Engineer: How does an antibody grip a site where aromatic and aliphatic side chains lie among polar and charged ones? The target is a DUF1934 domain-containing protein from a Halanaerobiaceae bacterium.

Its sequence is: MKRKIALSIRNEQDFGQDNTDLLEYKTVAFLYKKNEQYYILYPDENYNGARTYIKIQPEEESIIIYRYEPELQQSFRSGRTTTGRLETPYGIFNLEIDTRSLEIDLDKGELVLRYRLYLEGKYICLNYLKISWDIL

The starting Fv is: VH: QVQLVQSGAEVKKPGASVKVSCKASGYNFTSSAIHWVRQAPGQGLEWIGEFKPFSDKANYNEKFKSKATMTVDTSTNTAYMELSSLRSEDTAVYYCASLSLFSASGGLEYWGQGTLVTVSS VL: DIQMTQSPSSLSASVGDRVTITCSASSSIKYLYWYQQKPGKAPKLLIYDASSLQSGVPSRFSGSGSGTDYTFTISSLQPEDIATYYCQQRKNGPSTFGQGTKVEIK

Folding the sequences together gives this model.
Amino acid sequence: MKRKIALSIRNEQDFGQDNTDLLEYKTVAFLYKKNEQYYILYPDENYNGARTYIKIQPEEESIIIYRYEPELQQSFRSGRTTTGRLETPYGIFNLEIDTRSLEIDLDKGELVLRYRLYLEGKYICLNYLKISWDIL
Amino acid sequence: QVQLVQSGAEVKKPGASVKVSCKASGYNFTSSAIHWVRQAPGQGLEWIGEFKPFSDKANYNEKFKSKATMTVDTSTNTAYMELSSLRSEDTAVYYCASLSLFSASGGLEYWGQGTLVTVSS
Amino acid sequence: DIQMTQSPSSLSASVGDRVTITCSASSSIKYLYWYQQKPGKAPKLLIYDASSLQSGVPSRFSGSGSGTDYTFTISSLQPEDIATYYCQQRKNGPSTFGQGTKVEIK
Repeated sequence: MKRKIALSIRNEQDFGQDNTDLLEYKTVAFLYKKNEQYYILYPDENYNGARTYIKIQPEEESIIIYRYEPELQQSFRSGRTTTGRLETPYGIFNLEIDTRSLEIDLDKGELVLRYRLYLEGKYICLNYLKISWDIL
Repeated sequence: QVQLVQSGAEVKKPGASVKVSCKASGYNFTSSAIHWVRQAPGQGLEWIGEFKPFSDKANYNEKFKSKATMTVDTSTNTAYMELSSLRSEDTAVYYCASLSLFSASGGLEYWGQGTLVTVSS
Repeated sequence: DIQMTQSPSSLSASVGDRVTITCSASSSIKYLYWYQQKPGKAPKLLIYDASSLQSGVPSRFSGSGSGTDYTFTISSLQPEDIATYYCQQRKNGPSTFGQGTKVEIK
């Protein structure tokens, strides 16, 4: 059961000392449910339409974001630190994600996350990530 | 807001050295690729070298290997390039440039304003 | 060492014209970028991964190509597009810029 959605992704990165950056992306995507889990599938036009999914596990309070090529793997679990991967033109780097808060509202079509990001063990920034969608 | 701010113009005599600085704000050099590029008057862009992310050693264009020494101070978020044994053909604008690993591009998204180094007798 | 050759070295065109610049590599490359440099300014990234448009760059700019042959196009030249344009390659070794293409209005 797939539904066509208008997907919006907004991430505010806080590097401290009033240093912030805002990343925004909007696209058409598909939402479906399988075995009490939800999937948002979309092409990432910033990466030549790379296949990307967001897996939402409401009961586990868990979200996974995965892009196939170049590879991005981000795992979020409420109150946990998880690991991931980032493929770049400079190599593949290990991520650590300390999820400070994670709010899932499937009726609104909204995910709100606050997490600390580490690359190769080094603290980078605090992220305020909002993913939202409207059924089309 | 990412900014790269370079040190001011320099006038040097042949045989001297110069050290150009590049201070970043709005992101962290540790997770960034940092490049130096020069442009002689009326000429094109010429790549000098880079620091790869999480590296403590620079990777140089062979042409500049004995001319340039690049360093990074992550505690002050500042990159440096020292040019030694200056000659008149080293007269150029020197740019620092970088990219965040989190952007899609992999290209040089952020550029300093450039530092003119003039070598004259 | 990979050489990047741009063609033409300069061109003059009218407002509204389609402008095409080519960039050829001496051997196969992995990443190709296009930059715009206006007089007295630092270069600005326009296109990455041969064809992807950097955020905030007008849609009249485009790129294409693979392997050794790459093309940059301005679909309708505007007065503010007067600049020198550079390609840049990256693989595993040192990065290389093309020699530049100066674009002027007739």

Analyst: It must cover the greasy surface without stranding polar groups away from water. The structures and binding effects here are all computed, and none is measured. H: and L: mark the heavy and light chains, and target residues carry no prefix. Numbering is sequential along each chain, and the baseline is the best design so far.

Engineer: H:A104, in CDR-H3, rests against Y47. Before I put H:A104S on the order sheet, does it hurt binding?

Analyst: No, it's predicted to be essentially neutral, so the baseline stays. Serine keeps the Y47 contact and hydrogen-bonds to the N46 backbone, which may only repay the cost of taking its hydroxyl out of water.

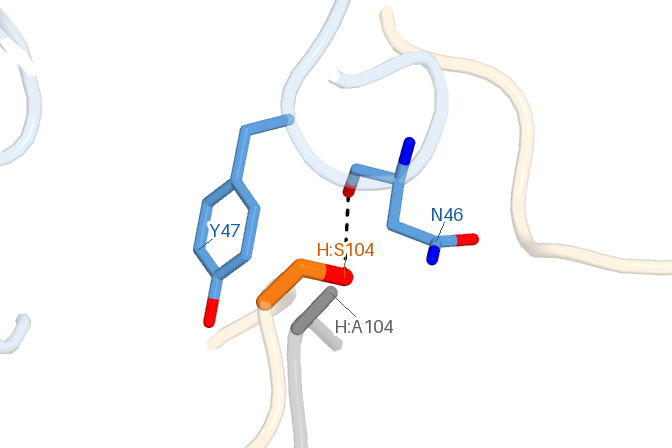
H:A104S beside N46 and Y47, with the old side chain gray, the new one orange and target residues blue. These views use one predicted model apiece and draw its polar contacts as dashes; the text goes by what most predictions agree on, which may be fewer bonds.

Engineer: Framework residue L:Y48 only grazes N46. Would L:Y48T be considered affinity-maturing?

Analyst: No, it erodes predicted affinity and is dropped. No reliable pose emerges, and so slight a contact doesn't explain the loss. The ring may support neighboring loops.

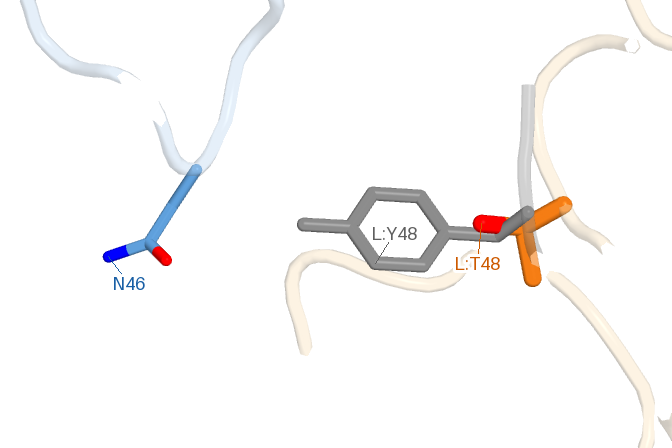
L:Y48T with target N46.

Engineer: H:P53 in CDR-H2 and H:L99 in CDR-H3 touch target Y90. L:R90 in CDR-L3 touches P89 and Y90 and hydrogen-bonds to the P89 backbone. Explain what H:P53I/H:L99M/L:R90M does.

Analyst: It leaves modelled binding about unchanged and isn't kept. H:I53 and L:M90 make no lasting contact, while H:M99 meets P89 and Y90. H:E50 and H:F54 gain contact with Y90, though H:F54 leaves L119 and K122. Gains and losses may cancel.

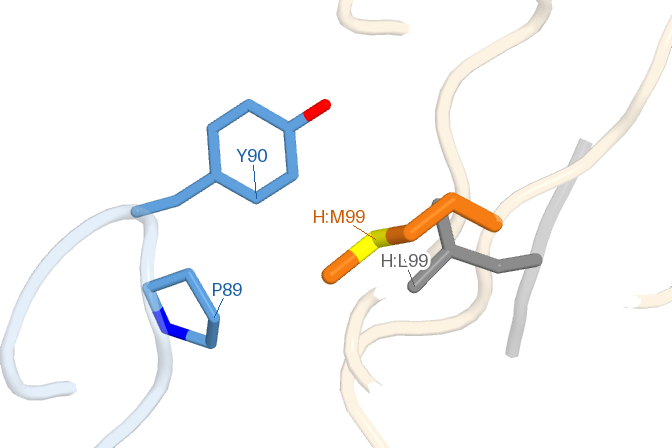
H:L99M with target P89 and Y90.

Engineer: H:F54 in CDR-H2 lies against F93, L119, E120 and K122. In CDR-H3, H:L101 contacts T88, Y90 and F93, and H:F102 contacts L86, L117 and L119. Is the binder improved by H:F54Y/H:L101I/H:F102I?

Analyst: It appears not; predicted binding worsens greatly, and the baseline stands. There is no trustworthy pose. Isoleucine branches near the backbone and may fit this hydrophobic patch poorly, but this step can't single out one mutation.

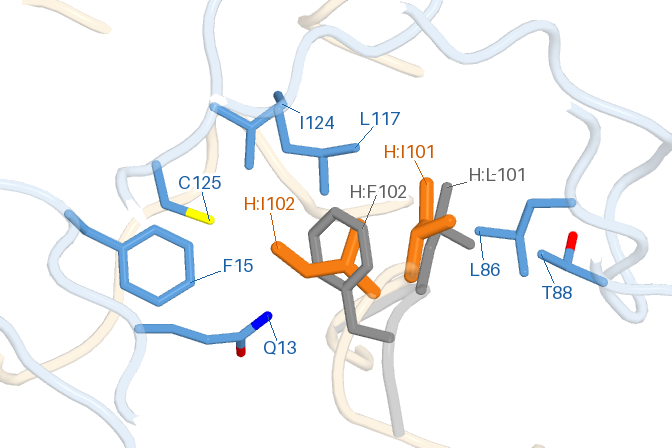
H:L101I/H:F102I with target residues including L86, T88, L117 and I124.

Engineer: H:G26 in CDR-H1 brushes F15 and N19, H:L101 sits on T88, Y90 and F93, and H:A104 meets Y47. Does the H:G26L/H:L101Y/H:A104L variant lose affinity?

Analyst: Yes, much of the predicted affinity is lost, so it is set aside. Its pose is uncertain. All three residues grow, making crowding plausible, though any of them could be responsible.

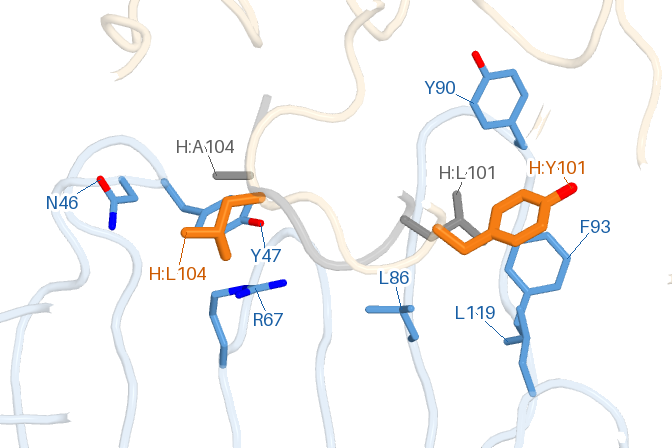
H:L101Y/H:A104L with target residues including Y47, R67, Y90 and F93.

Engineer: L:S52 in CDR-L2 scarcely reaches N48. Before I order L:S52Q, does it hurt binding?

Analyst: No, it's expected to be neutral, and serine stays. The longer glutamine lies against N48 and hydrogen-bonds to it, but water probably serves both amides about as well.

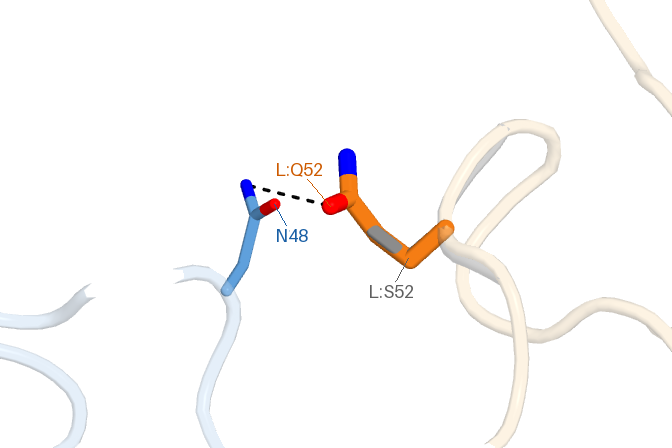
L:S52Q with target N48, the old binder laid onto the new pose.

Engineer: Back to H:L101, against T88, Y90 and F93. Would H:L101S alone mature affinity?

Analyst: No, computed affinity erodes sharply, so leucine stays. The variant has no dependable pose, but this step isolates the position. Small, polar serine probably leaves a hydrophobic gap. The earlier isoleucine and tyrosine variants suggest that shape matters too, although both carried other mutations.

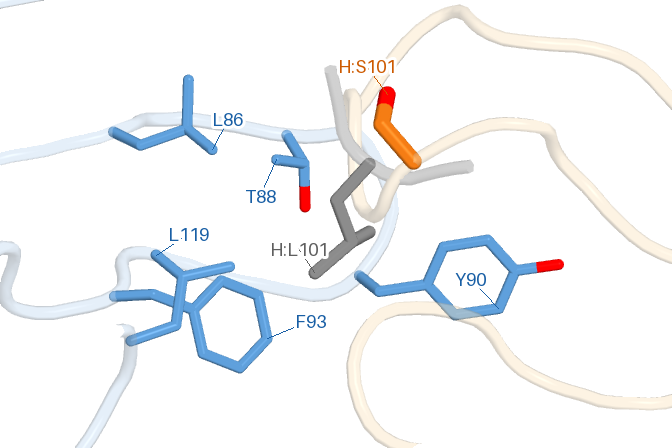
H:L101S laid onto the earlier design's pose, with target L86, T88, Y90, F93 and L119.

Engineer: H:K52 in CDR-H2 leans on target Y90. Explain what H:K52L does to binding.

Analyst: It greatly enhances predicted binding and becomes the baseline. Leucine still touches Y90, H:H35 and H:E50 now press against that residue too, and H:N28 reaches I124. Meanwhile H:P53 leaves Y90, H:F54 loses its packing against K122, and H:L101 leaves T88. Leucine likely offers the tyrosine a nonpolar surface without the cost of partly burying a charge.

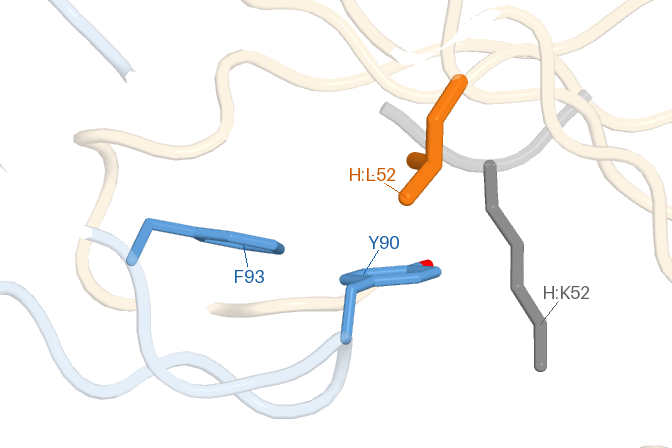
H:K52L with target Y90 and F93.

Engineer: Now H:T30 in CDR-H1 touches K122, H:E50 in CDR-H2 touches Y90, and H:A104 touches N46 and Y47. Is the binder improved by H:T30I/H:E50D/H:A104P?

Analyst: It appears not; predicted binding hardly changes, and none is kept. Aspartate and proline preserve their predecessors' contacts, which may explain the tolerance. H:I30 only skims K122 and I124, and H:N28 loses its packing and backbone hydrogen bond with I124.

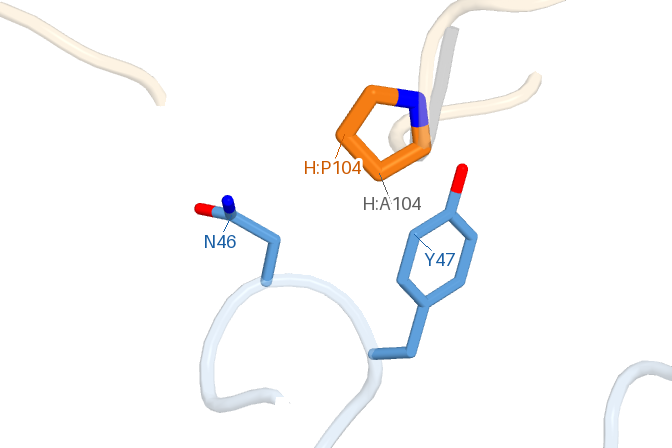
H:A104P with target N46 and Y47.

Engineer: L:S52 has no stable target contact in this baseline. Does the L:S52R variant lose affinity?

Analyst: No, modelled affinity is preserved, and the baseline stays. Arginine reaches N48, H:T30 meets I124, and the H:F102 backbone bonds to Y47. However, H:F102 leaves L119 and I124, and H:A104 leaves N46, so it looks like an even trade.

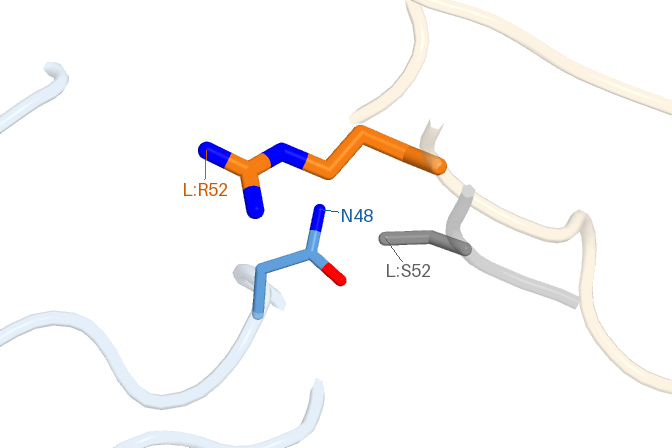
L:S52R with target N48.

Engineer: H:S31 in CDR-H1 rests on I124. Before H:S31A goes on the order sheet, does it hurt binding?

Analyst: No, the prediction is essentially neutral, and it isn't adopted at this step. Alanine keeps the I124 contact, suggesting the hydroxyl is dispensable. H:T30 loses K122, and H:F102 loses L119 and I124, at no evident cost.

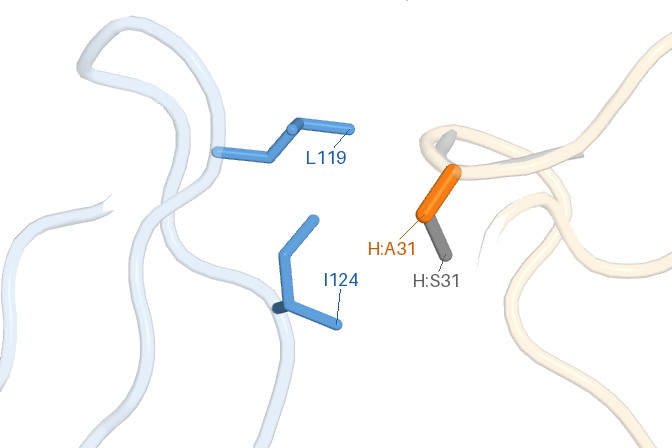
H:S31A with target L119 and I124.

Engineer: H:L52 sits against target Y90. Would H:L52F count as affinity-maturing?

Analyst: No, predicted affinity stays flat, and leucine remains. Phenylalanine also covers Y90. H:T30 trades K122 for I124, H:N28 lets go of I124, and the H:F102 backbone bonds to Y47. Either uncharged, hydrophobic side chain seems to suit this position.

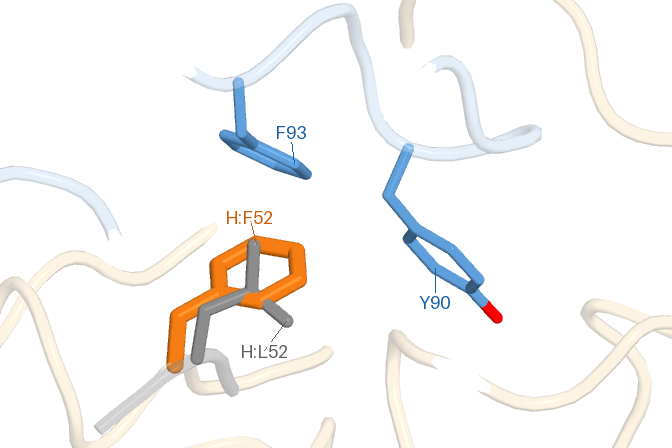
H:L52F with target Y90 and F93.

Engineer: H:N28 in CDR-H1 touches F15 and I124 and bonds to the I124 backbone. H:S31 also touches I124, while L:R90 lies on P89 and Y90 and bonds to the P89 backbone. Explain what H:N28S/H:S31A/L:R90Y does.

Analyst: It enhances computed binding, and all three join the baseline. H:S28 keeps only F15, H:A31 keeps I124, and L:Y90 covers target P89 and Y90 without the hydrogen bond. The pose shifts, adding hydrogen bonds from H:Q1 to D21 and from H:S75 and H:N77 to Q17. H:T30 parts from K122, H:F102 from L119, and H:A104 from N46.

An aromatic ring against proline is often favorable, and the shift may help too. Still, no single mutation earns the credit, and H:S31A alone was neutral.

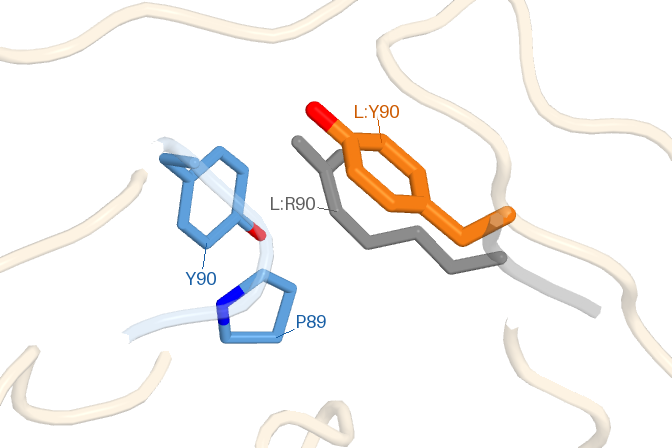
L:R90Y with target P89 and Y90.

Engineer: L:S52 still lacks a steady partner. Is this baseline improved by L:S52R?

Analyst: It appears so; predicted binding strengthens, and the mutation is kept. Arginine now forms a salt bridge with E69, whereas earlier it, like glutamine, reached N48 without benefit. The shifted pose probably brings the acid within reach. The positive charge may also ease repulsion between E69 and nearby L:D49.

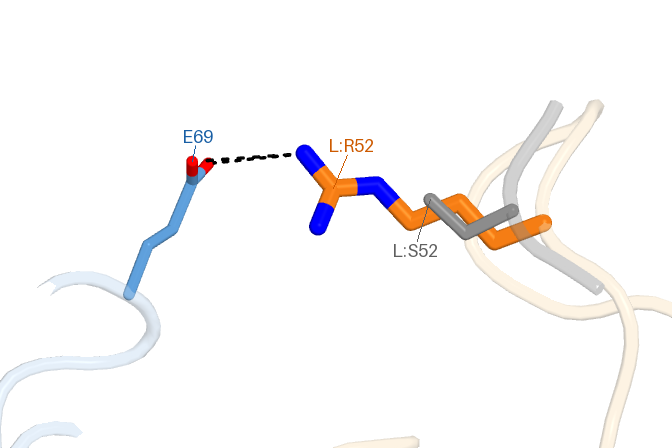
L:S52R with target E69.

Engineer: Which design comes out best overall?

Analyst: The one carrying H:N28S/H:S31A/H:K52L/L:S52R/L:R90Y. It is predicted to bind far better than the start, with a confidently modelled interface.

Its sequence is: VH: QVQLVQSGAEVKKPGASVKVSCKASGYSFTASAIHWVRQAPGQGLEWIGEFLPFSDKANYNEKFKSKATMTVDTSTNTAYMELSSLRSEDTAVYYCASLSLFSASGGLEYWGQGTLVTVSS VL: DIQMTQSPSSLSASVGDRVTITCSASSSIKYLYWYQQKPGKAPKLLIYDASRLQSGVPSRFSGSGSGTDYTFTISSLQPEDIATYYCQQYKNGPSTFGQGTKVEIK

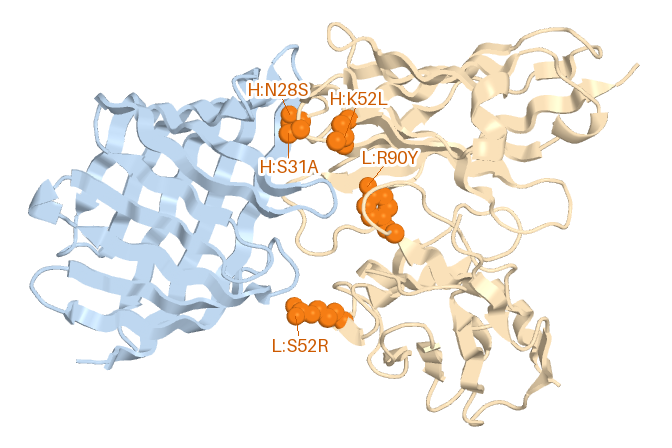
The whole final complex, with the target pale blue, the binder pale orange and side chains that differ from the start as orange spheres.

Engineer: So what does this target want from a binder?

Analyst: The predictions favor a largely nonpolar enclosure for target Y90. H:A33, H:E50, H:L52, H:L99, H:L101 and L:Y90 line it, and H:H35 supplies a hydrogen bond. Leucine or phenylalanine suits H:52, and leucine is favored at H:101. Alongside, H:F54 covers F93 and L119, H:F102 nestles among Y47, L72, L86, L95, L117 and I124, and L:Y31 and L:Y90 meet P89. At the rim, arginine at L:52 is favored when it can pair with E69, while the extra hydrogen bonds to N46 and N48 from single mutations bring no clear gain.

The predictions argue against lysine at H:52, serine at H:101 and threonine at L:48. They also suggest caution with beta-branched residues at H:101 and H:102, or added bulk at H:26, H:101 and H:104, though that evidence comes only from combined mutations.